# Fitting a helical minibinder to a cupin domain

The target, a cupin domain-containing protein, offers a site built mostly from β-strands and the loops between them. Nonpolar and aromatic side chains lie among acidic and basic ones, so a binder must cover the greasy patches without stranding a charge or leaving a buried polar group unpaired. Our binder is a helical minibinder of 91 residues. All structures here come from modelling, and their effects on binding are calculated rather than measured.

Target sequence: MNANVAEQGRAAWPDSIRKEFDANQFNGRVGTRLLSETDRVRVWEIRLAPGERIGFHRHVLDYFWTAVTPGRAQSHAEDGTIVEAIYSAGETRHFVYGKGEYKIHDLENVGDSDLWFTTVEFLDSASAPLELGHDRQSETSSERDGSRSTLEL

Starting binder: SEEEEIRTLRQHLEQVEEILRHYPRGSEAYRQIAELYDQMDEAVRRRDPRYYHRNEKILRKIYLILLQQSGQPQARRDAETVLEMLRFFGP

A model of the two together, with the target as the first chain:
Amino acid sequence: MNANVAEQGRAAWPDSIRKEFDANQFNGRVGTRLLSETDRVRVWEIRLAPGERIGFHRHVLDYFWTAVTPGRAQSHAEDGTIVEAIYSAGETRHFVYGKGEYKIHDLENVGDSDLWFTTVEFLDSASAPLELGHDRQSETSSERDGSRSTLEL
Amino acid sequence: SEEEEIRTLRQHLEQVEEILRHYPRGSEAYRQIAELYDQMDEAVRRRDPRYYHRNEKILRKIYLILLQQSGQPQARRDAETVLEMLRFFGP
């Protein structure tokens, strides 16, 4: 029921979504913008206009998010499930991951106003932080746009 | 609030207990869901918000089990019920 069931669930996804999932297995960028980082925390923003997505990313650190605005979202998770979520402004949820535990998912704004969260990751967690090479280098295709990223770590 | 979170998690437990009544006690589906129900109950008893998100993973497993039974109309209705529970959990 384990890995085979999850793989069967993911097989039903659109091809582009499944390819994005495969390409982002170790993507540590858990927000749309990194707001600040200290030796103790990484603070992210997720901000999505209606219909926008943050692509697949991997959570390995303890974290919490707080919704700045109410909203509706849809998410594909690594176990092949697709879930809509509804939340209120100020709503806060905590996550703790032991060694080897993780979650990989995307997020789409399926509401009619901006979806806006802050997320705080704790760098002193059971697992080491994933590298954020995506912002540190241009990829060949993004150099055409004047931006750079690398997804391979 | 924590009180609202606990109340919702307990409502999920009650709904899963009702779903269990729809399947024969000797069936594999019953056995799997009953084991997952016990895990949900343990997480709620711990009363630590850092671990409440684990009930989301458990509910997703229940959902997948119910989808494997989806040739039965009751299983499709039960899967929809679990999908509604999952709306409580955010990104």

Each variant is made from the template, the best design so far, and compared with it. Substitutions are always in the binder.

## 1. Gln68 to Gly and Leu83 to Trp

With Gln68 changed to Gly and Leu83 to Trp, the variant comes out behind in the prediction. In the template, Gln68 grazes target Val5, and Leu83 brushes target Ile82 and Val83. The variant cannot be placed reliably, so its contacts are unknown. Glycine may loosen helix 3, or the indole may be too bulky, but the pair cannot separate these ideas.

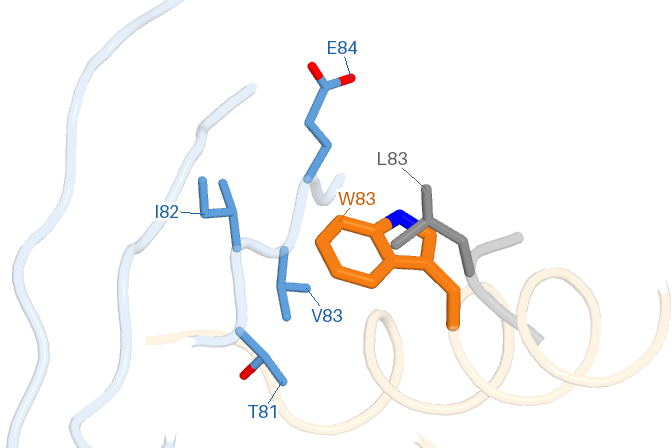
Leu83 to Trp near target Thr81, Ile82, Val83 and Glu84, with the old side chain gray, the new one orange and target residues blue. Only one of the repeated predictions is pictured each time, with dashes for its possible hydrogen bonds; the description keeps to bonds found in a majority of the models.

## 2. Tyr51 to Val and Arg60 to Ile

Changing Tyr51 to Val and Arg60 to Ile sharply decreases predicted affinity. Tyr51 had rested on target Val96. Arg60 had lain across target Asp79, Thr81 and Val83, forming a salt bridge with the aspartate and a hydrogen bond with the threonine. Isoleucine can make neither polar interaction, and valine offers less surface than tyrosine. Either loss could explain why no dependable binding arrangement emerges.

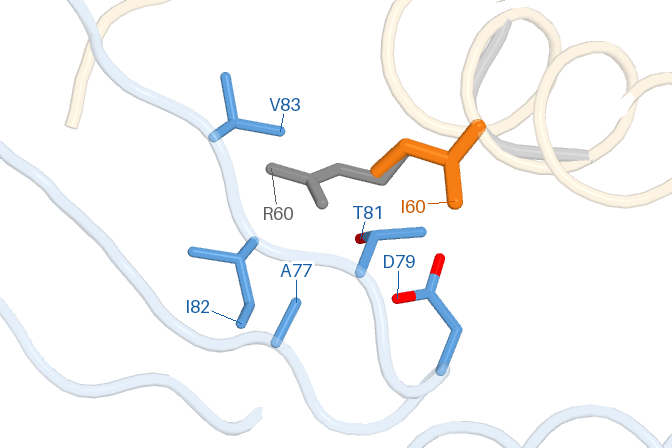
Arg60 to Ile, overlaid on the template's pose, near target Asp79, Thr81 and Val83.

## 3. Glu56 to Lys and Arg60 to Tyr

Glu56 to Lys with Arg60 to Tyr is computed to be unfavorable. The template's Glu56 pairs with target Lys103, a positive charge that also lies near binder Arg60. Lysine would turn that attraction into repulsion, while tyrosine cannot replace the salt bridge to target Asp79. Both explanations are inferences, since the variant's position on the target is uncertain.

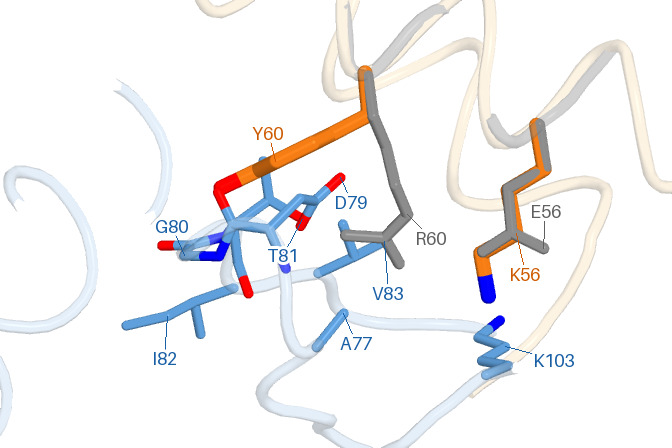
Arg60 to Tyr and Glu56 to Lys, overlaid on the template's pose, near target Asp79, Thr81 and Lys103.

## 4. Pro91 to Val

When Pro91 becomes Val, predicted affinity increases. This is the binder's last residue. Proline sat against target Trp65, Tyr87, Leu107 and Phe117, with a backbone hydrogen bond to Trp65. Valine keeps Leu107 but otherwise settles against target Ser75 and Val83. Its compact branched side chain and freer backbone may seat the terminus better, despite some lost packing along helix 3. This variant becomes the template.

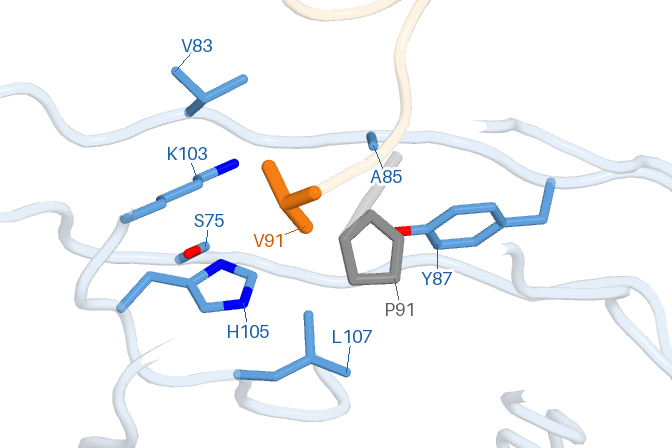
Pro91 to Val among target Ser75, Val83, Tyr87 and Leu107.

## 5. Asn55 to Ser

Asn55 to Ser makes the modelled interaction weaker. Neither side chain holds a lasting contact with the target. Nearby, binder Tyr52 actually gains a hydrogen bond to target Arg93 and packing against Arg93 and Phe95. The contacts do not explain the decline.

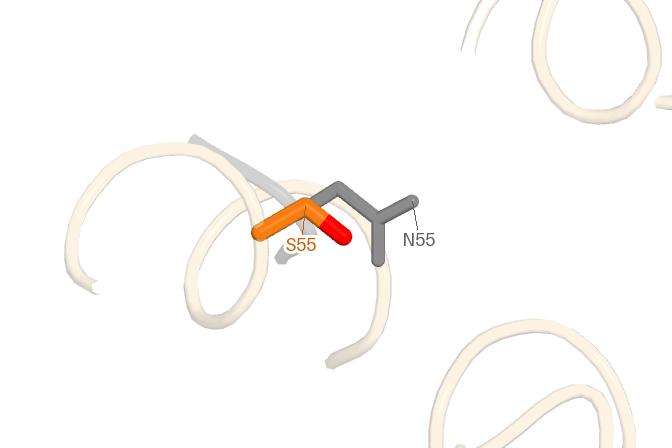
Asn55 to Ser, with no target residue close enough to draw.

## 6. Arg60 to Gln and Gln68 to Ile

The variant combining Arg60 to Gln with Gln68 to Ile comes out far behind in the prediction. Gln68 had only skimmed target Asn2 and Val5, whereas Arg60 bonded to target Asp79 and Thr81. Glutamine can donate hydrogen bonds, but it is shorter than arginine and uncharged. The model finds no convincing placement, and although losing arginine is the likelier cause, it is not isolated.

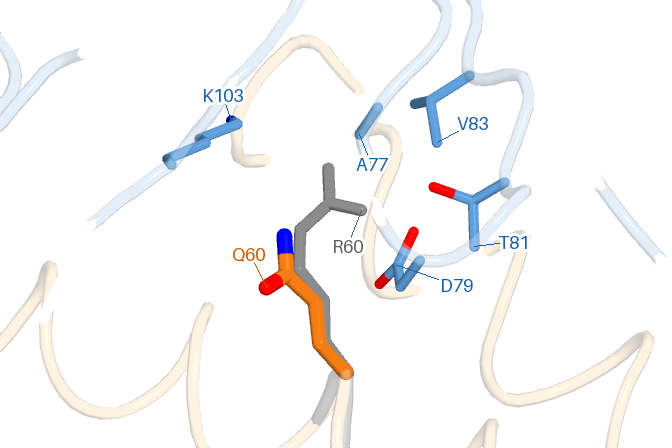
Arg60 to Gln, overlaid on the template's pose, near target Asp79, Thr81 and Val83.

## 7. Gln68 to Tyr and Val91 to His

Predicted affinity decreases with Gln68 to Tyr and Val91 to His. Tyr68 makes fuller contact with target Val5 than glutamine did. His91 lies against target His105 and Leu107, and its backbone hydrogen-bonds to target Trp65 and Tyr87, but valine's contacts with target Ser75 and Val83 are gone. A polar ring may suit this recess less well, though Tyr68 could also be responsible.

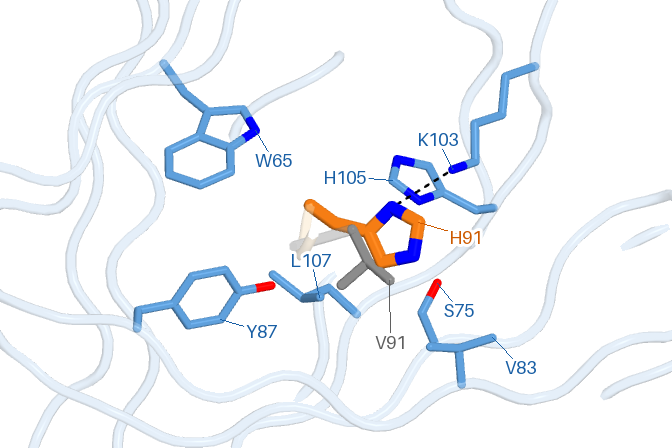
Val91 to His among target Trp65, Tyr87, His105 and Leu107.

## 8. Leu20 to Ala

Leu20 to Ala leaves predicted affinity essentially unchanged. The position is in helix 1, and neither residue engages the target consistently. Alanine favors helices and seems to be tolerated here. The template keeps leucine.

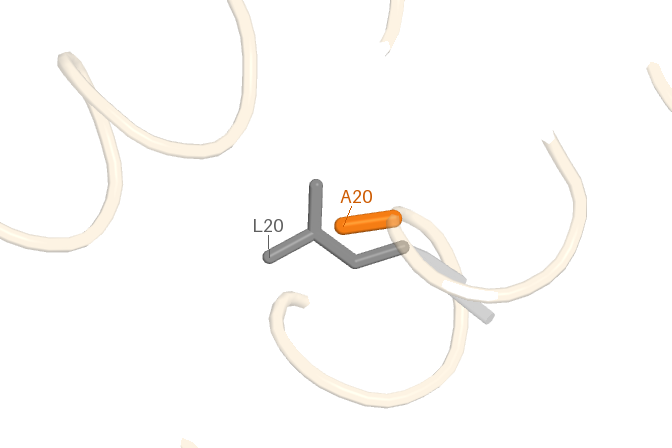
Leu20 to Ala, with no target residue within drawing range.

## 9. Arg54 to Gln and Arg60 to Glu

Together, Arg54 to Gln and Arg60 to Glu are computed to be strongly unfavorable. Arg54 had formed a salt bridge with target Glu101 and a hydrogen bond to the backbone of target Val96. Glutamine removes that charge, and Glu60 would put an acid beside target Asp79. With no trustworthy model of the complex, poorer charge matching is a plausible explanation but remains unconfirmed.

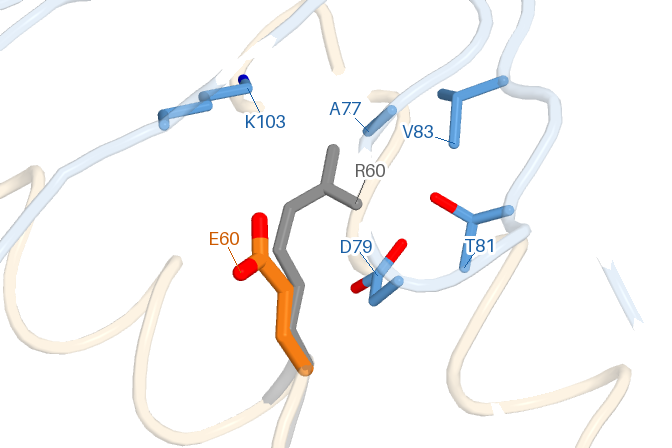
Arg60 to Glu, overlaid on the template's pose, near target Asp79, Thr81 and Lys103.

## 10. Leu20 to Ala and Tyr52 to Asn

With Leu20 to Ala and Tyr52 to Asn, the modelled interaction gets much stronger. Ala20 stays out of the interface and was neutral alone, which points to Asn52. Where tyrosine had no persistent partner, asparagine hydrogen-bonds to the backbone of target His94 and nestles against target Phe95. Its short amide appears well suited to reaching the strand's backbone.

Nearby, binder Arg50 gains a salt bridge to target Glu101, and binder His53 meets target Tyr97 and Glu101, although binder Arg60 loses its salt bridge to target Asp79. Both substitutions pass into the new template.

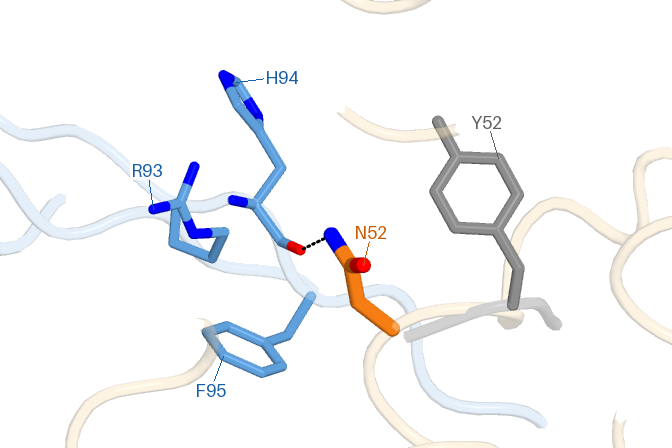
Tyr52 to Asn, with the old binder overlaid on the new pose, beside target Arg93, His94 and Phe95.

## 11. Arg54 to His and Leu64 to Tyr

Arg54 to His paired with Leu64 to Tyr comes out behind in the prediction. The shorter, mostly neutral histidine loses the salt bridge to target Glu101. Tyr64 keeps leucine's contacts with target Asp79 and Thr81, extends to target Met1 and Val5, and hydrogen-bonds to the target backbone from Asp79 to Thr81. These additions may fail to repay the lost ion pair, or the larger ring may disturb packing elsewhere.

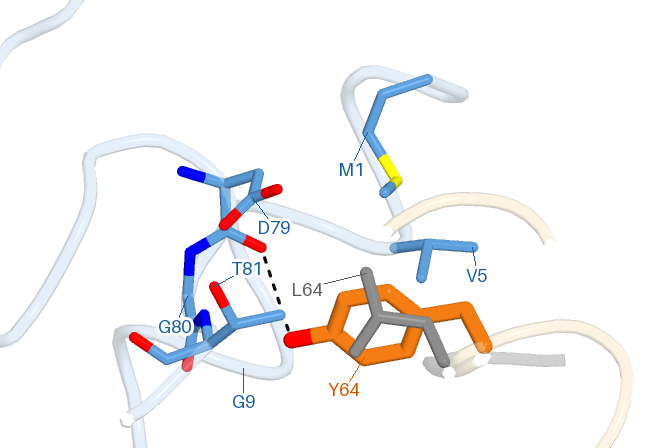
Leu64 to Tyr near target Met1, Val5, Asp79, Gly80 and Thr81.

## 12. Phe89 to Met and Val91 to Ile

Replacing Phe89 with Met and Val91 with Ile decreases predicted affinity. Phe89 had leaned on target Phe95, whereas methionine merely brushes target Arg93. In this template, Val91 fits among target Ala73, Ser75, Val83, Glu84, Ala85 and Leu107, anchored by hydrogen bonds from its backbone. Isoleucine retains only Ala85. The recess may be too tight for the extra carbon, but losing the aromatic contact could matter too.

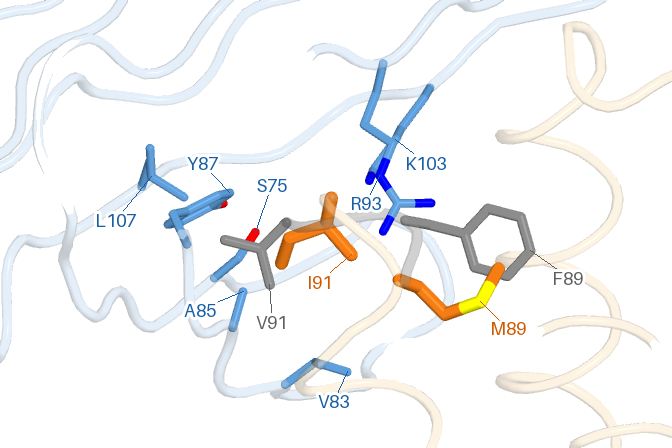
Val91 to Ile and Phe89 to Met near target Val83, Ala85, Arg93 and Leu107.

## 13. Glu5 to Pro

Glu5 to Pro makes the modelled interaction much weaker. The glutamate reached from helix 1 to form a salt bridge with target Arg93, and proline offers no replacement. It may also distort the helix, since it lacks a backbone NH. The link between binder Arg50 and target Glu101 disappears as well, suggesting that the disturbance spreads.

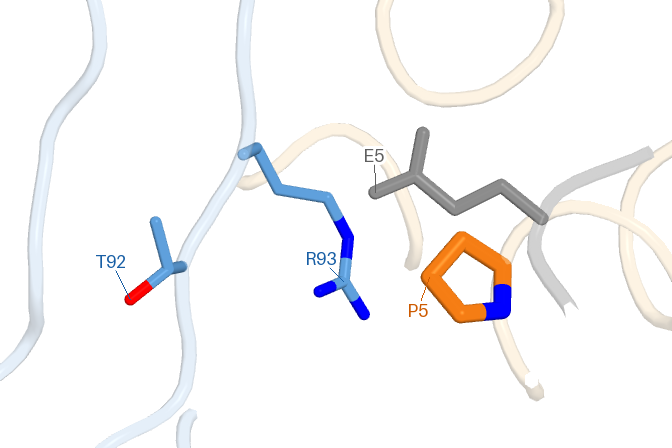
Glu5 to Pro beside target Thr92 and Arg93.

## 14. Leu64 to Ile and Phe89 to Tyr

The combination of Leu64 to Ile and Phe89 to Tyr is computed to be highly unfavorable. Ile64 touches target Asp79 and Thr81 just as leucine did. Tyr89 only grazes target Trp65 and Phe95, giving up phenylalanine's firmer contact with Phe95, and binder Arg50 again loses its salt bridge. The added hydroxyl may fit poorly, although β-branched isoleucine could also unsettle helix 3.

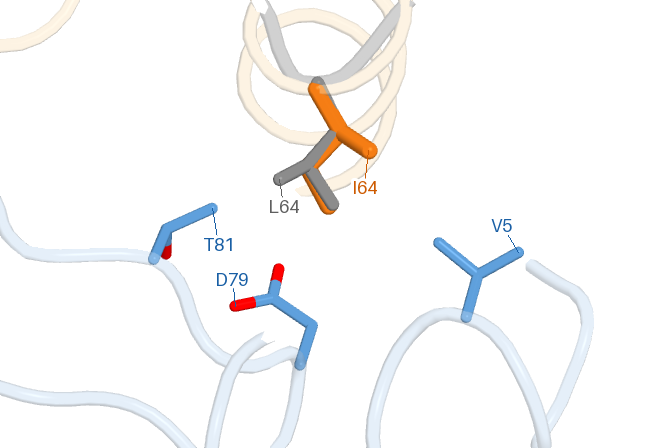
Leu64 to Ile near target Val5, Asp79 and Thr81.

## 15. His53 to Phe

Changing His53 to Phe comes out about level in the prediction. Both rings lie against target Tyr97 and Glu101, suggesting that a flat surface matters more here than histidine's nitrogens. Binder Lys57 loses its hydrogen bond to the backbone of target Tyr102 without an evident net cost. Histidine stays in the template.

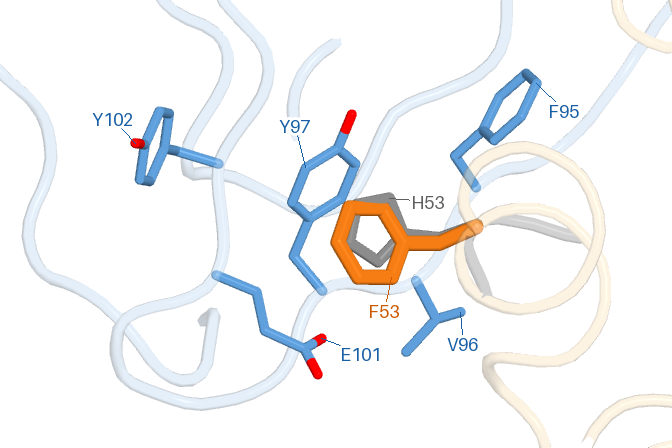
His53 to Phe near target Phe95, Tyr97, Glu101 and Tyr102.

## 16. Asn52 to Tyr and Tyr63 to Trp

Predicted affinity decreases steeply with Asn52 to Tyr and Tyr63 to Trp. Trp63 covers target Thr81 more fully than tyrosine did, but Tyr52 gives up the hydrogen bond to the backbone of target His94 and the contact with target Phe95. The binder shifts, and its Arg50 and Lys57 lose salt bridges to target Glu101 and Glu78, respectively. This agrees with variant 10 on the value of asparagine, though tryptophan may contribute.

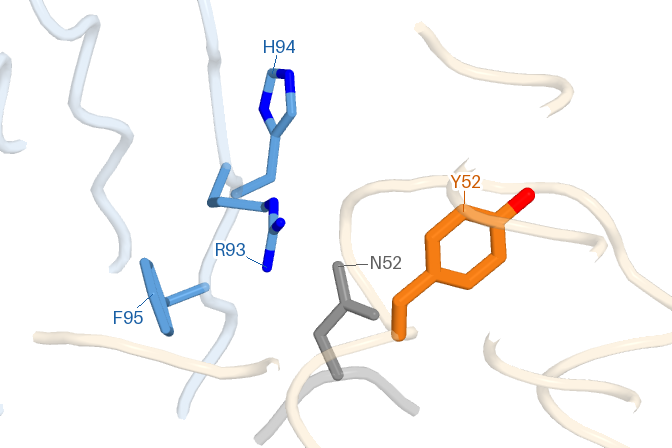
Asn52 to Tyr beside target Arg93, His94 and Phe95.

## 17. Glu5 to Lys

With Glu5 changed to Lys, the modelled interaction gets far weaker. The salt bridge with target Arg93 gives way to neighboring positive charges, and binder Arg50, Asn52 and His53 each lose contacts. Lysine sits comfortably in helices, so the loss it shares with proline, the acidic partner for Arg93, probably matters in both cases.

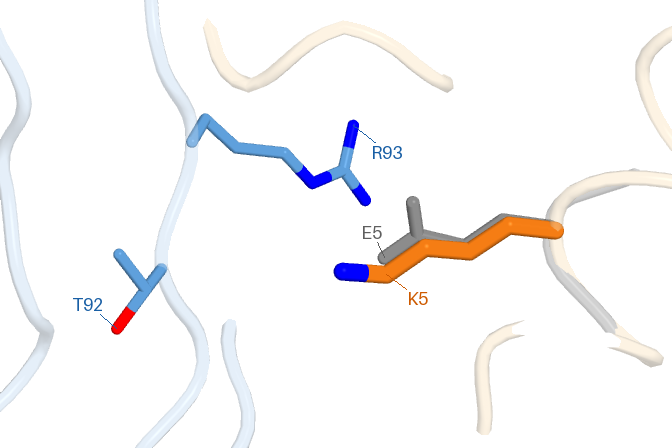
Glu5 to Lys, with the old binder overlaid on the new pose, beside target Thr92 and Arg93.

## The resulting design

The best design is variant 10, which carries Leu20 to Ala, Tyr52 to Asn and Pro91 to Val. It comes out far ahead of the starting binder in the prediction, and its interface is modelled with confidence.

Final binder: SEEEEIRTLRQHLEQVEEIARHYPRGSEAYRQIAELYDQMDEAVRRRDPRYNHRNEKILRKIYLILLQQSGQPQARRDAETVLEMLRFFGV

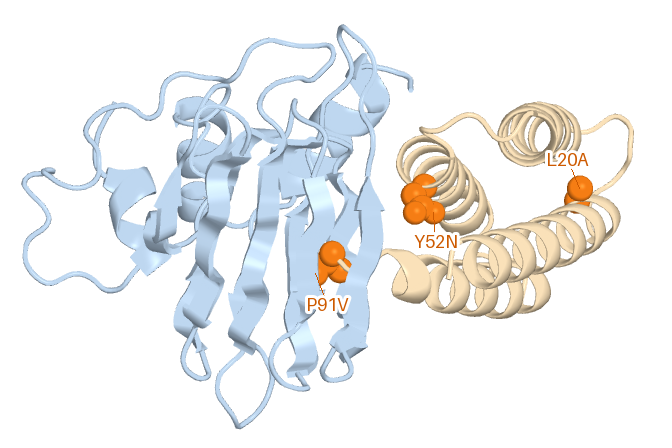
The final complex, with the target pale blue, the binder pale orange and side chains that differ from the start as orange spheres.

## What this target wants from a binder

The predictions most clearly favor an acid at binder position 5 facing target Arg93, a short amide at 52 reaching the backbone of target His94, and a compact valine at 91 among target Ser75, Val83 and Leu107.

Evidence from paired substitutions is less direct, but favors Phe89 against target Phe95, Arg54 opposite target Glu101, and Glu56 opposite target Lys103. It also favors Arg60 across target Asp79, Thr81 and Val83, where its reach and hydrogen bonding may matter as well as its charge, since the final model lacks that salt bridge. Position 53 accepts either histidine or phenylalanine, and position 20 either leucine or alanine.

The predictions argue against proline or a positive charge at binder position 5 and, more tentatively, against extra bulk at 52 or 91 and any of the tested replacements for Arg60. Added contacts at 63, 64 or 68 do not rescue the variants that carry them, so the modelled site seems to favor well-matched charges and close fit over larger side chains.